A tyrosine with a lysine for its neighbor stands out on the helical face of the target, a lysozyme inhibitor LprI family protein from Desulfovibrio sp. The binder is an antibody Fv, with heavy chain (HC) and light chain (LC) numbered sequentially along each chain. All structures and outcomes here come from computer prediction, not from experiment.

Target sequence: SGGVTTEMLGCLQQAYEYWDARLNTNYKKARQACKSSSDPKACSDKLLKGQRAWVQYKKAFTDLVQLPNEGGSMARLNSMSFLTGETRKQALLLGQIAGE

Starting Fv: VH: EVQLQQSGAELVRPGASVKLSCTASGFDIKYSRMHWVKQRPEQGLEWIGRINPIDGLIRYAPKFQDKATITADTSSNTAYLQLSSLTSEDTAVYYCTRLAESPIEGVGYWGQGTTLTVSS VL: DIQMTQTTSSLSASLGDRVTISCRASQDIDYDLNWYQQKPDGTVKLLIYYDDHLESGVPSRFSGSGSGTDYSLTISNLEQEDIATYFCQQFYSYPFTFGGGTKVEIK

Modelled complex:
Amino acid sequence: SGGVTTEMLGCLQQAYEYWDARLNTNYKKARQACKSSSDPKACSDKLLKGQRAWVQYKKAFTDLVQLPNEGGSMARLNSMSFLTGETRKQALLLGQIAGE
Amino acid sequence: EVQLQQSGAELVRPGASVKLSCTASGFDIKYSRMHWVKQRPEQGLEWIGRINPIDGLIRYAPKFQDKATITADTSSNTAYLQLSSLTSEDTAVYYCTRLAESPIEGVGYWGQGTTLTVSS
Amino acid sequence: DIQMTQTTSSLSASLGDRVTISCRASQDIDYDLNWYQQKPDGTVKLLIYYDDHLESGVPSRFSGSGSGTDYSLTISNLEQEDIATYFCQQFYSYPFTFGGGTKVEIK
């Protein structure tokens, strides 16, 4: 029903905001970890470059998942599921890079 | 070639409402948090709030909670600020902006501002 | 709310001078600080984000530094086009807040 789909979407939207914040926090930790590497500037430059590439990947595939069709709520559920899942995975990866 | 084009100056009477618009070109607002900022000469810059169009979530500064309504229309790539129950304190320049709020991307573009004058 | 204080509201300097603008937060903001330039015609642009990251297209004479509650913007070689008001802004917590601005003029 529409009620179940609406609740799932709301949960995904809140989870996305949570993992986006976690991603930014873990990026900062990874950037601080670069200061103790053998080449701190190269470390931070590569980290930033990689993360910016990931942002472009996320946007491109969100657009693919969201391609125009009938039924806006299901397409939205699919795109929010993709965004939340990818953001969680990346946040966890950045945490590992930071030496969690 | 990123631009935020804001609607023109407004002269309105106290008690009325007004809706200001901000149309983006060169990027898709769906993936941006869109912010509104108020500027008065003696009060400086005040953050009104923001909308994240991808998830529909809105945040307001407490001062503007009962004054402002922020919306977005991703199909027209336009963000809106509605101000209600206007008083002379609402006379200001209003900016829409992609405030930088990430350690990863700057991209803090600002619109040209819209002057609102509330006068009897 | 986090208060952002720019103690110097106005300063005058000569072309070529090194200019430093200070910004203090009422609590630790963990480098979540941006610097904006507002030209006299009202045009605003981002100069520095996340304390010390130079925005694309901004001249390298601009740099940011700081930690905790104390942050600064430095213009290493003041040019005529740098006449503007400079604002710091924190994005650590809502509501986002701005410093009162520092107007830079050429003597």

That tyrosine is target Y27, and in the starting model HC P103 and I104 of CDR-H3 lie against it. Its neighbor K28 pairs with LC D30 and D32. CDR-H1 covers target K59, T62 and D63, while CDR-H2 reaches Q13, E17 and L83. Residues marked HC or LC are the binder's, and the partners they meet are the target's. Each candidate is made from the best design so far, the parent, and compared with it.

The first candidate combines HC S102G, HC P103V and LC D32S, and it underperforms in silico. In CDR-H3, the proline rests against N24, Y27 and K28, whereas valine only grazes N24 and V55; glycine, like the serine before it, hardly reaches N24. In CDR-L1, the salt bridge to K28 is lost. Either the packing or the charge pair could explain the drop, and the parent stays.

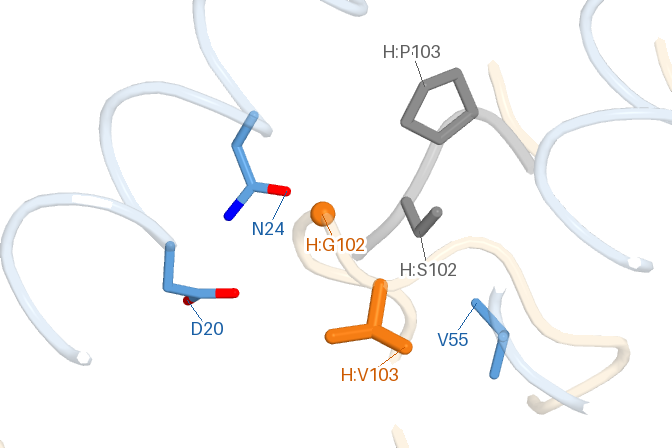
HC P103V and S102G near target D20, N24 and V55, with the old binder overlaid on the new pose; old side chains are gray, new ones orange and target residues blue. Here and below, any dashes link polar atoms that lie close in one sampled model; the text goes by what most predictions agree on, which may be fewer bonds.

With HC Y31H, D55F and S102Q, predicted affinity rises. In CDR-H2, the aspartate sits uncomfortably near the like charge of E17. Phenylalanine keeps its backbone hydrogen bond to Q13 and settles against Y16, M80 and L83, a greasy patch well suited to a ring. HC H31 retains the hydrogen bond to D63, and HC Q102 reaches Y27. The pose shifts, and HC R50 and N52 let go of E17. Replacing repulsion with nonpolar contact probably helps, though the three changes share the credit. This becomes the parent.

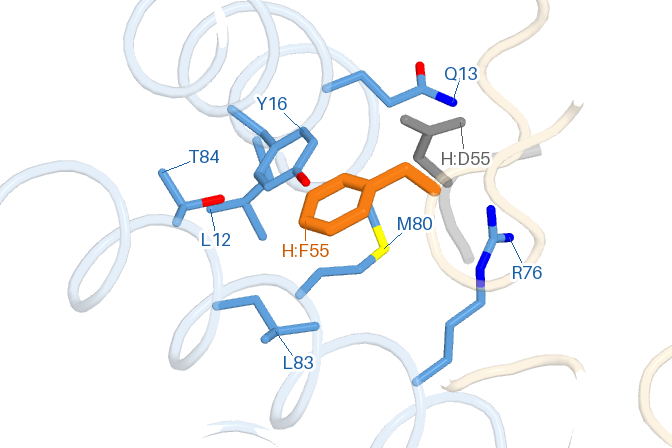
HC D55F with target L12, Q13, Y16, R76, M80, L83 and T84.

Pairing HC I54Y with LC Y49D is strongly disfavored by the calculation. The new CDR-H2 tyrosine leaves the isoleucine's partner, L83, for T62, S79 and a hydrogen bond to Q66. The LC framework tyrosine lies along R52 and hydrogen-bonds to it, but aspartate makes no lasting contact, presumably because it is too short. The new polar contacts apparently cannot make up for these losses, and both changes are dropped.

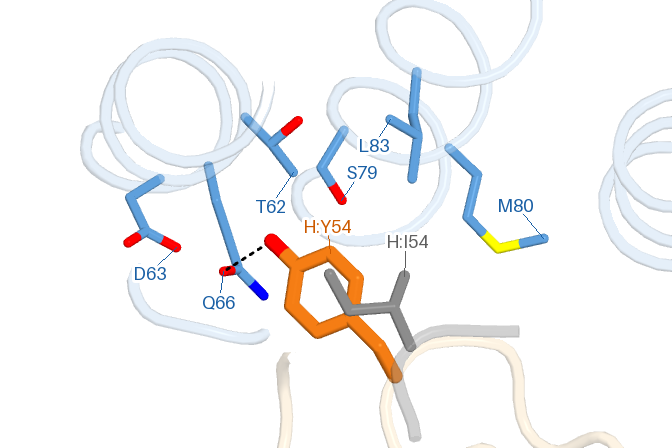
HC I54Y with target T62, D63, Q66, S79, M80 and L83.

HC I104D alone leaves predicted affinity about level. This CDR-H3 position gives up L48 and R52 and leans on V55 instead, while HC Q102 gains a hydrogen bond to D20. That bond may offset the loss, or isoleucine may contribute little here. The parent is unchanged.

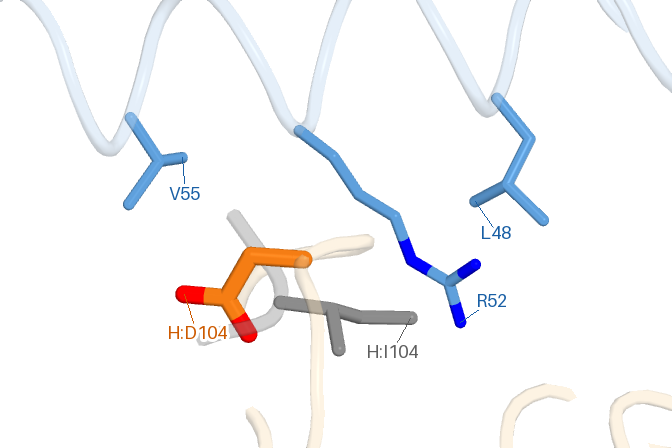
HC I104D with target L48, R52 and V55.

The candidate carrying HC F55L, LC D30T and LC D51Y is expected to be a much weaker binder. Leucine still touches Y16 and M80 but falls short of L83. The LC aspartates lose their salt bridges, D30 with R31 and D51 with K41; threonine hydrogen-bonds to K28 instead, and tyrosine only brushes R31 and K35. Poorer filling of the patch and less acid opposite a basic surface may both matter. None of these changes is kept.

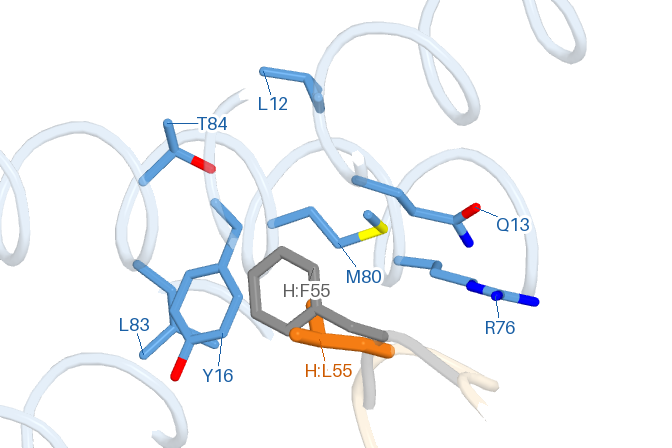
HC F55L with target L12, Q13, Y16, R76, M80, L83 and T84.

HC F55R, on its own, is computed to be highly unfavorable. Where phenylalanine covers Y16, M80 and L83, the arginine version cannot be placed reliably, so there are no new contacts to interpret. A likely reason is the cost of putting a charge into a nonpolar patch, close to target R76. Phenylalanine stays.

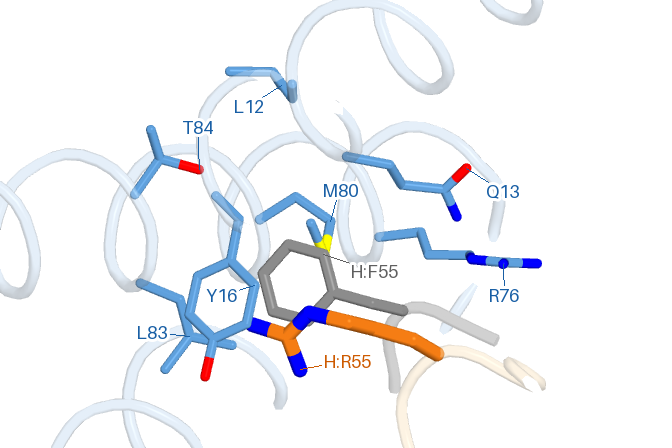
HC F55R with target L12, Q13, Y16, R76, M80, L83 and T84.

Together, HC S32Y and G56L are favored by the calculation. The CDR-H1 serine has no stable partner, whereas tyrosine runs alongside K59 and hydrogen-bonds to it. In CDR-H2, leucine rests against R76, which glycine only skims, and the HC P53 backbone also gains a hydrogen bond to that arginine. Lysine and arginine have long hydrocarbon stems that such side chains can cover, which may explain the gain. Both changes enter the parent.

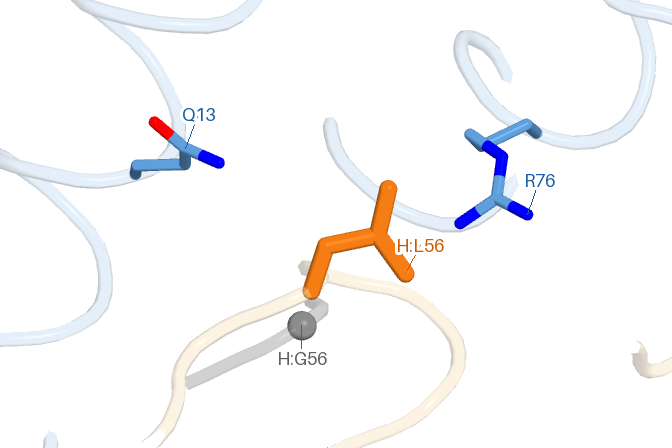
HC G56L with target Q13 and R76.

LC Y92Q makes no appreciable difference in silico. Glutamine turns a glancing CDR-L3 contact with K28 into a hydrogen bond, but an exposed bond competes with water and probably adds little. The change is not retained.

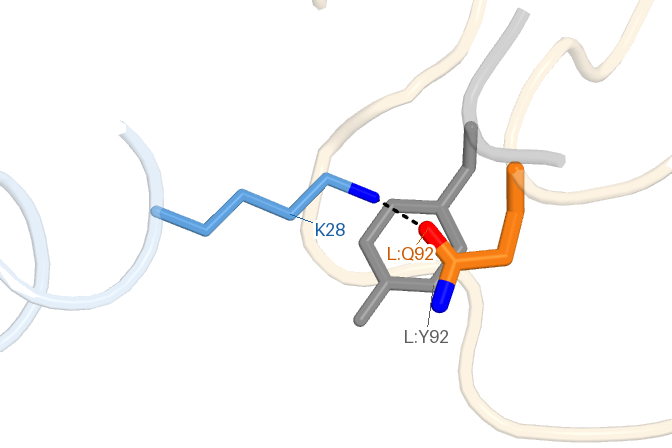
LC Y92Q with target K28.

LC Y31E is likewise computed to be neutral. The CDR-L1 tyrosine has no steady partner, while glutamate forms a salt bridge with K35, as does LC D30. Meanwhile HC I104 slips away from Y27 and Q51, so the gain at the rim may be cancelled in the middle. The parent stands.

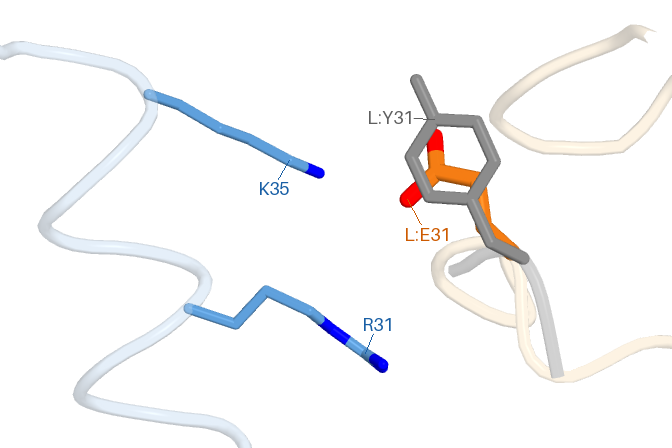
LC Y31E with target R31 and K35.

The single change HC I104F outperforms the parent in silico. Isoleucine touches Y27, L48 and Q51. Phenylalanine gives up L48, keeps the other two and extends to L23 and V55, with a backbone hydrogen bond to R52. The broad ring seems to fill this space between helices as neither isoleucine nor aspartate can, and it is carried forward.

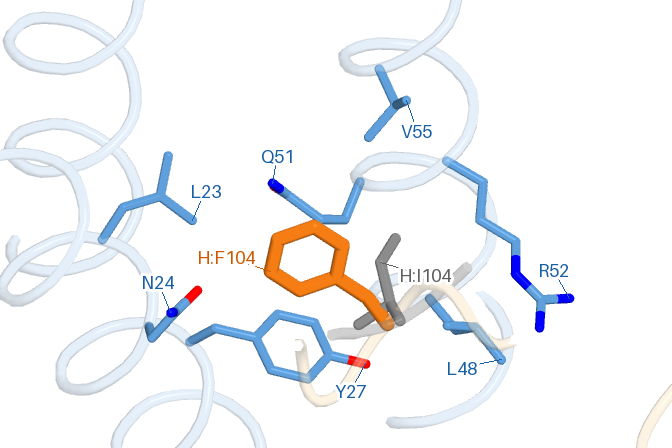
HC I104F with target L23, N24, Y27, L48, Q51, R52 and V55.

Predicted affinity falls sharply with HC H31R and L56Y. Arginine trades histidine's hydrogen bond to D63 for a salt bridge and stays against K59, but loses T62. Tyrosine keeps leucine's contact with R76 and adds a hydrogen bond. These contacts do not explain so large a drop, although added bulk or a positive charge beside K59 might. Both changes are discarded.

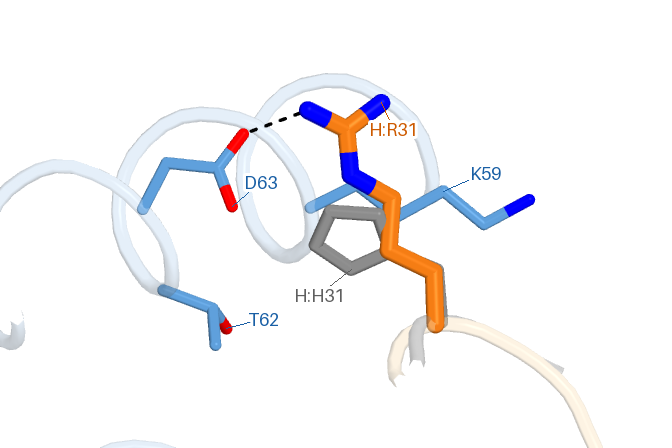
HC H31R with target K59, T62 and D63.

HC F104D with E105Q is computed to be unfavorable. Aspartate finds a salt bridge with K58 but abandons the ring's contacts with L23, Y27, Q51 and V55. Next along CDR-H3, glutamine loses the glutamate's salt bridge to K59. Since aspartate merely matched isoleucine earlier, losing the ring could be explanation enough, though the second change may add to it. The parent remains.

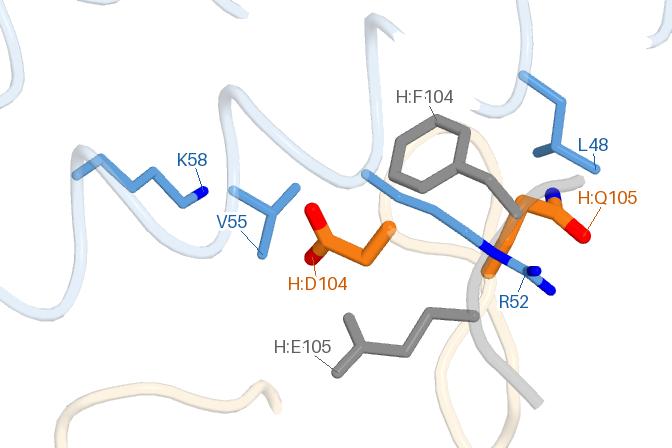
HC F104D and E105Q near target L48, R52, V55 and K58, with the old binder overlaid on the new pose.

For LC Y49F and Y50D, predicted affinity holds roughly steady. Phenylalanine lies against R52 in place of the tyrosine's hydrogen bond, suggesting that the hydroxyl is dispensable. In CDR-L2, aspartate exchanges ring contacts with K28 and R31 for a salt bridge to R31. The exchange appears about even, and neither change is adopted.

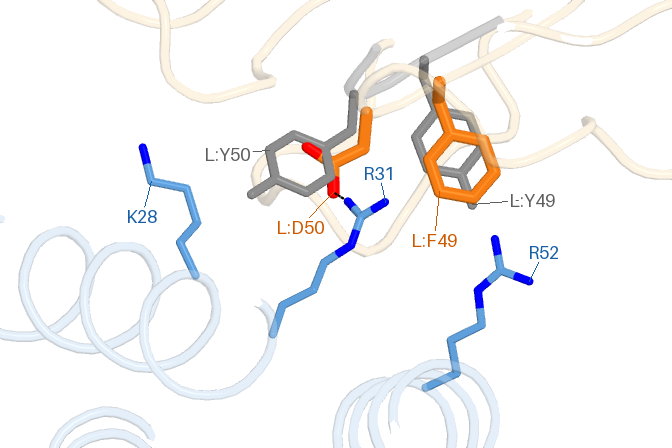
LC Y50D and Y49F with target K28, R31 and R52.

HC P103I is neither favored nor disfavored by the calculation. Isoleucine preserves proline's contact with Y27 and adds K28. Proline itself thus seems unnecessary, perhaps provided that its replacement still reaches Y27, which the earlier valine does not. The parent keeps its proline.

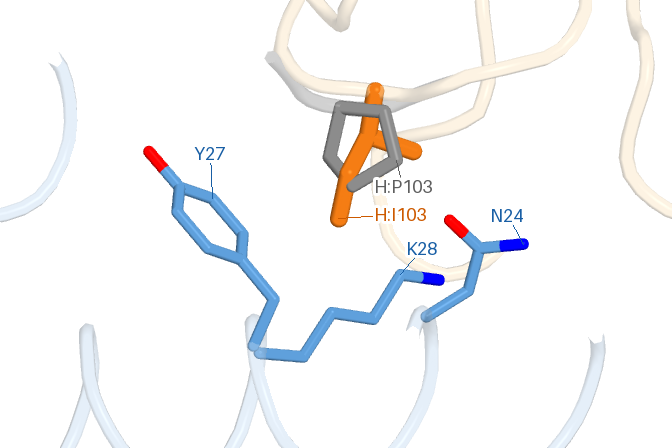
HC P103I with target N24, Y27 and K28.

Combining HC L56G, LC Y31D and LC H53N gives a binder expected to be about as strong as the parent. Glycine largely releases R76, but HC F55 picks up a backbone hydrogen bond to it. LC D31 loses the tyrosine's faint touch on K35, and LC N53 in CDR-L2 leaves L48 and only grazes R31. This hints that HC Y32 matters more than the leucine introduced with it, though neither is tested alone. The changes are not kept.

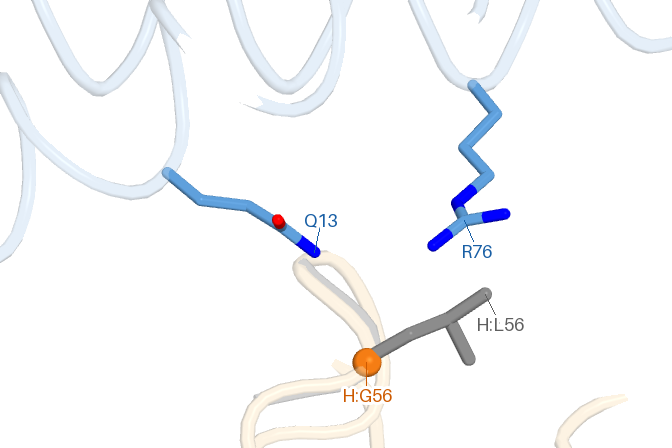
HC L56G with target Q13 and R76.

The best design overall is therefore the parent established by HC I104F, which also carries HC Y31H, S32Y, D55F, G56L and S102Q, with the LC unchanged. Its interface is modelled with confidence, and it is predicted to bind far more strongly than the starting Fv.

Final Fv: VH: EVQLQQSGAELVRPGASVKLSCTASGFDIKHYRMHWVKQRPEQGLEWIGRINPIFLLIRYAPKFQDKATITADTSSNTAYLQLSSLTSEDTAVYYCTRLAEQPFEGVGYWGQGTTLTVSS VL: DIQMTQTTSSLSASLGDRVTISCRASQDIDYDLNWYQQKPDGTVKLLIYYDDHLESGVPSRFSGSGSGTDYSLTISNLEQEDIATYFCQQFYSYPFTFGGGTKVEIK

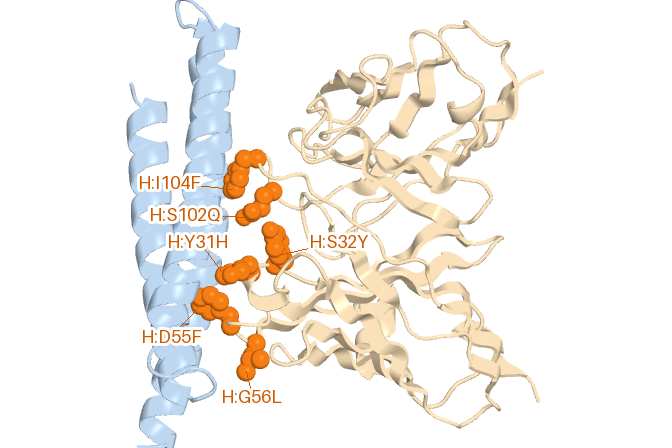
The whole final complex, with the target in pale blue, the binder in pale orange and side chains that differ from the start as orange spheres.

For this target, the predictions favor two aromatic anchors, the positions best supported by single changes. One is HC F104, among target L23, Y27, Q51 and V55; the other is HC F55, against Y16, M80 and L83. Beside them, the favored design has nonpolar side chains at HC 103 for Y27 and HC 54 for L83. It meets K59 with HC Y32 and E105, D63 with HC K30 and H31, and D20 with HC R33 and Q102. On the LC, it keeps D30 and D32 opposite K28 and a ring at position 49 beside R52, although the evidence for these comes from combined changes.

The calculations argue against a charge at either anchor and, less directly, against stripping acids from the LC or combining HC R31 with Y56. Extra hydrogen bonds and salt bridges at the rim bring little predicted benefit. What the models reward most clearly is filling the target's nonpolar patches while keeping the surrounding charges matched.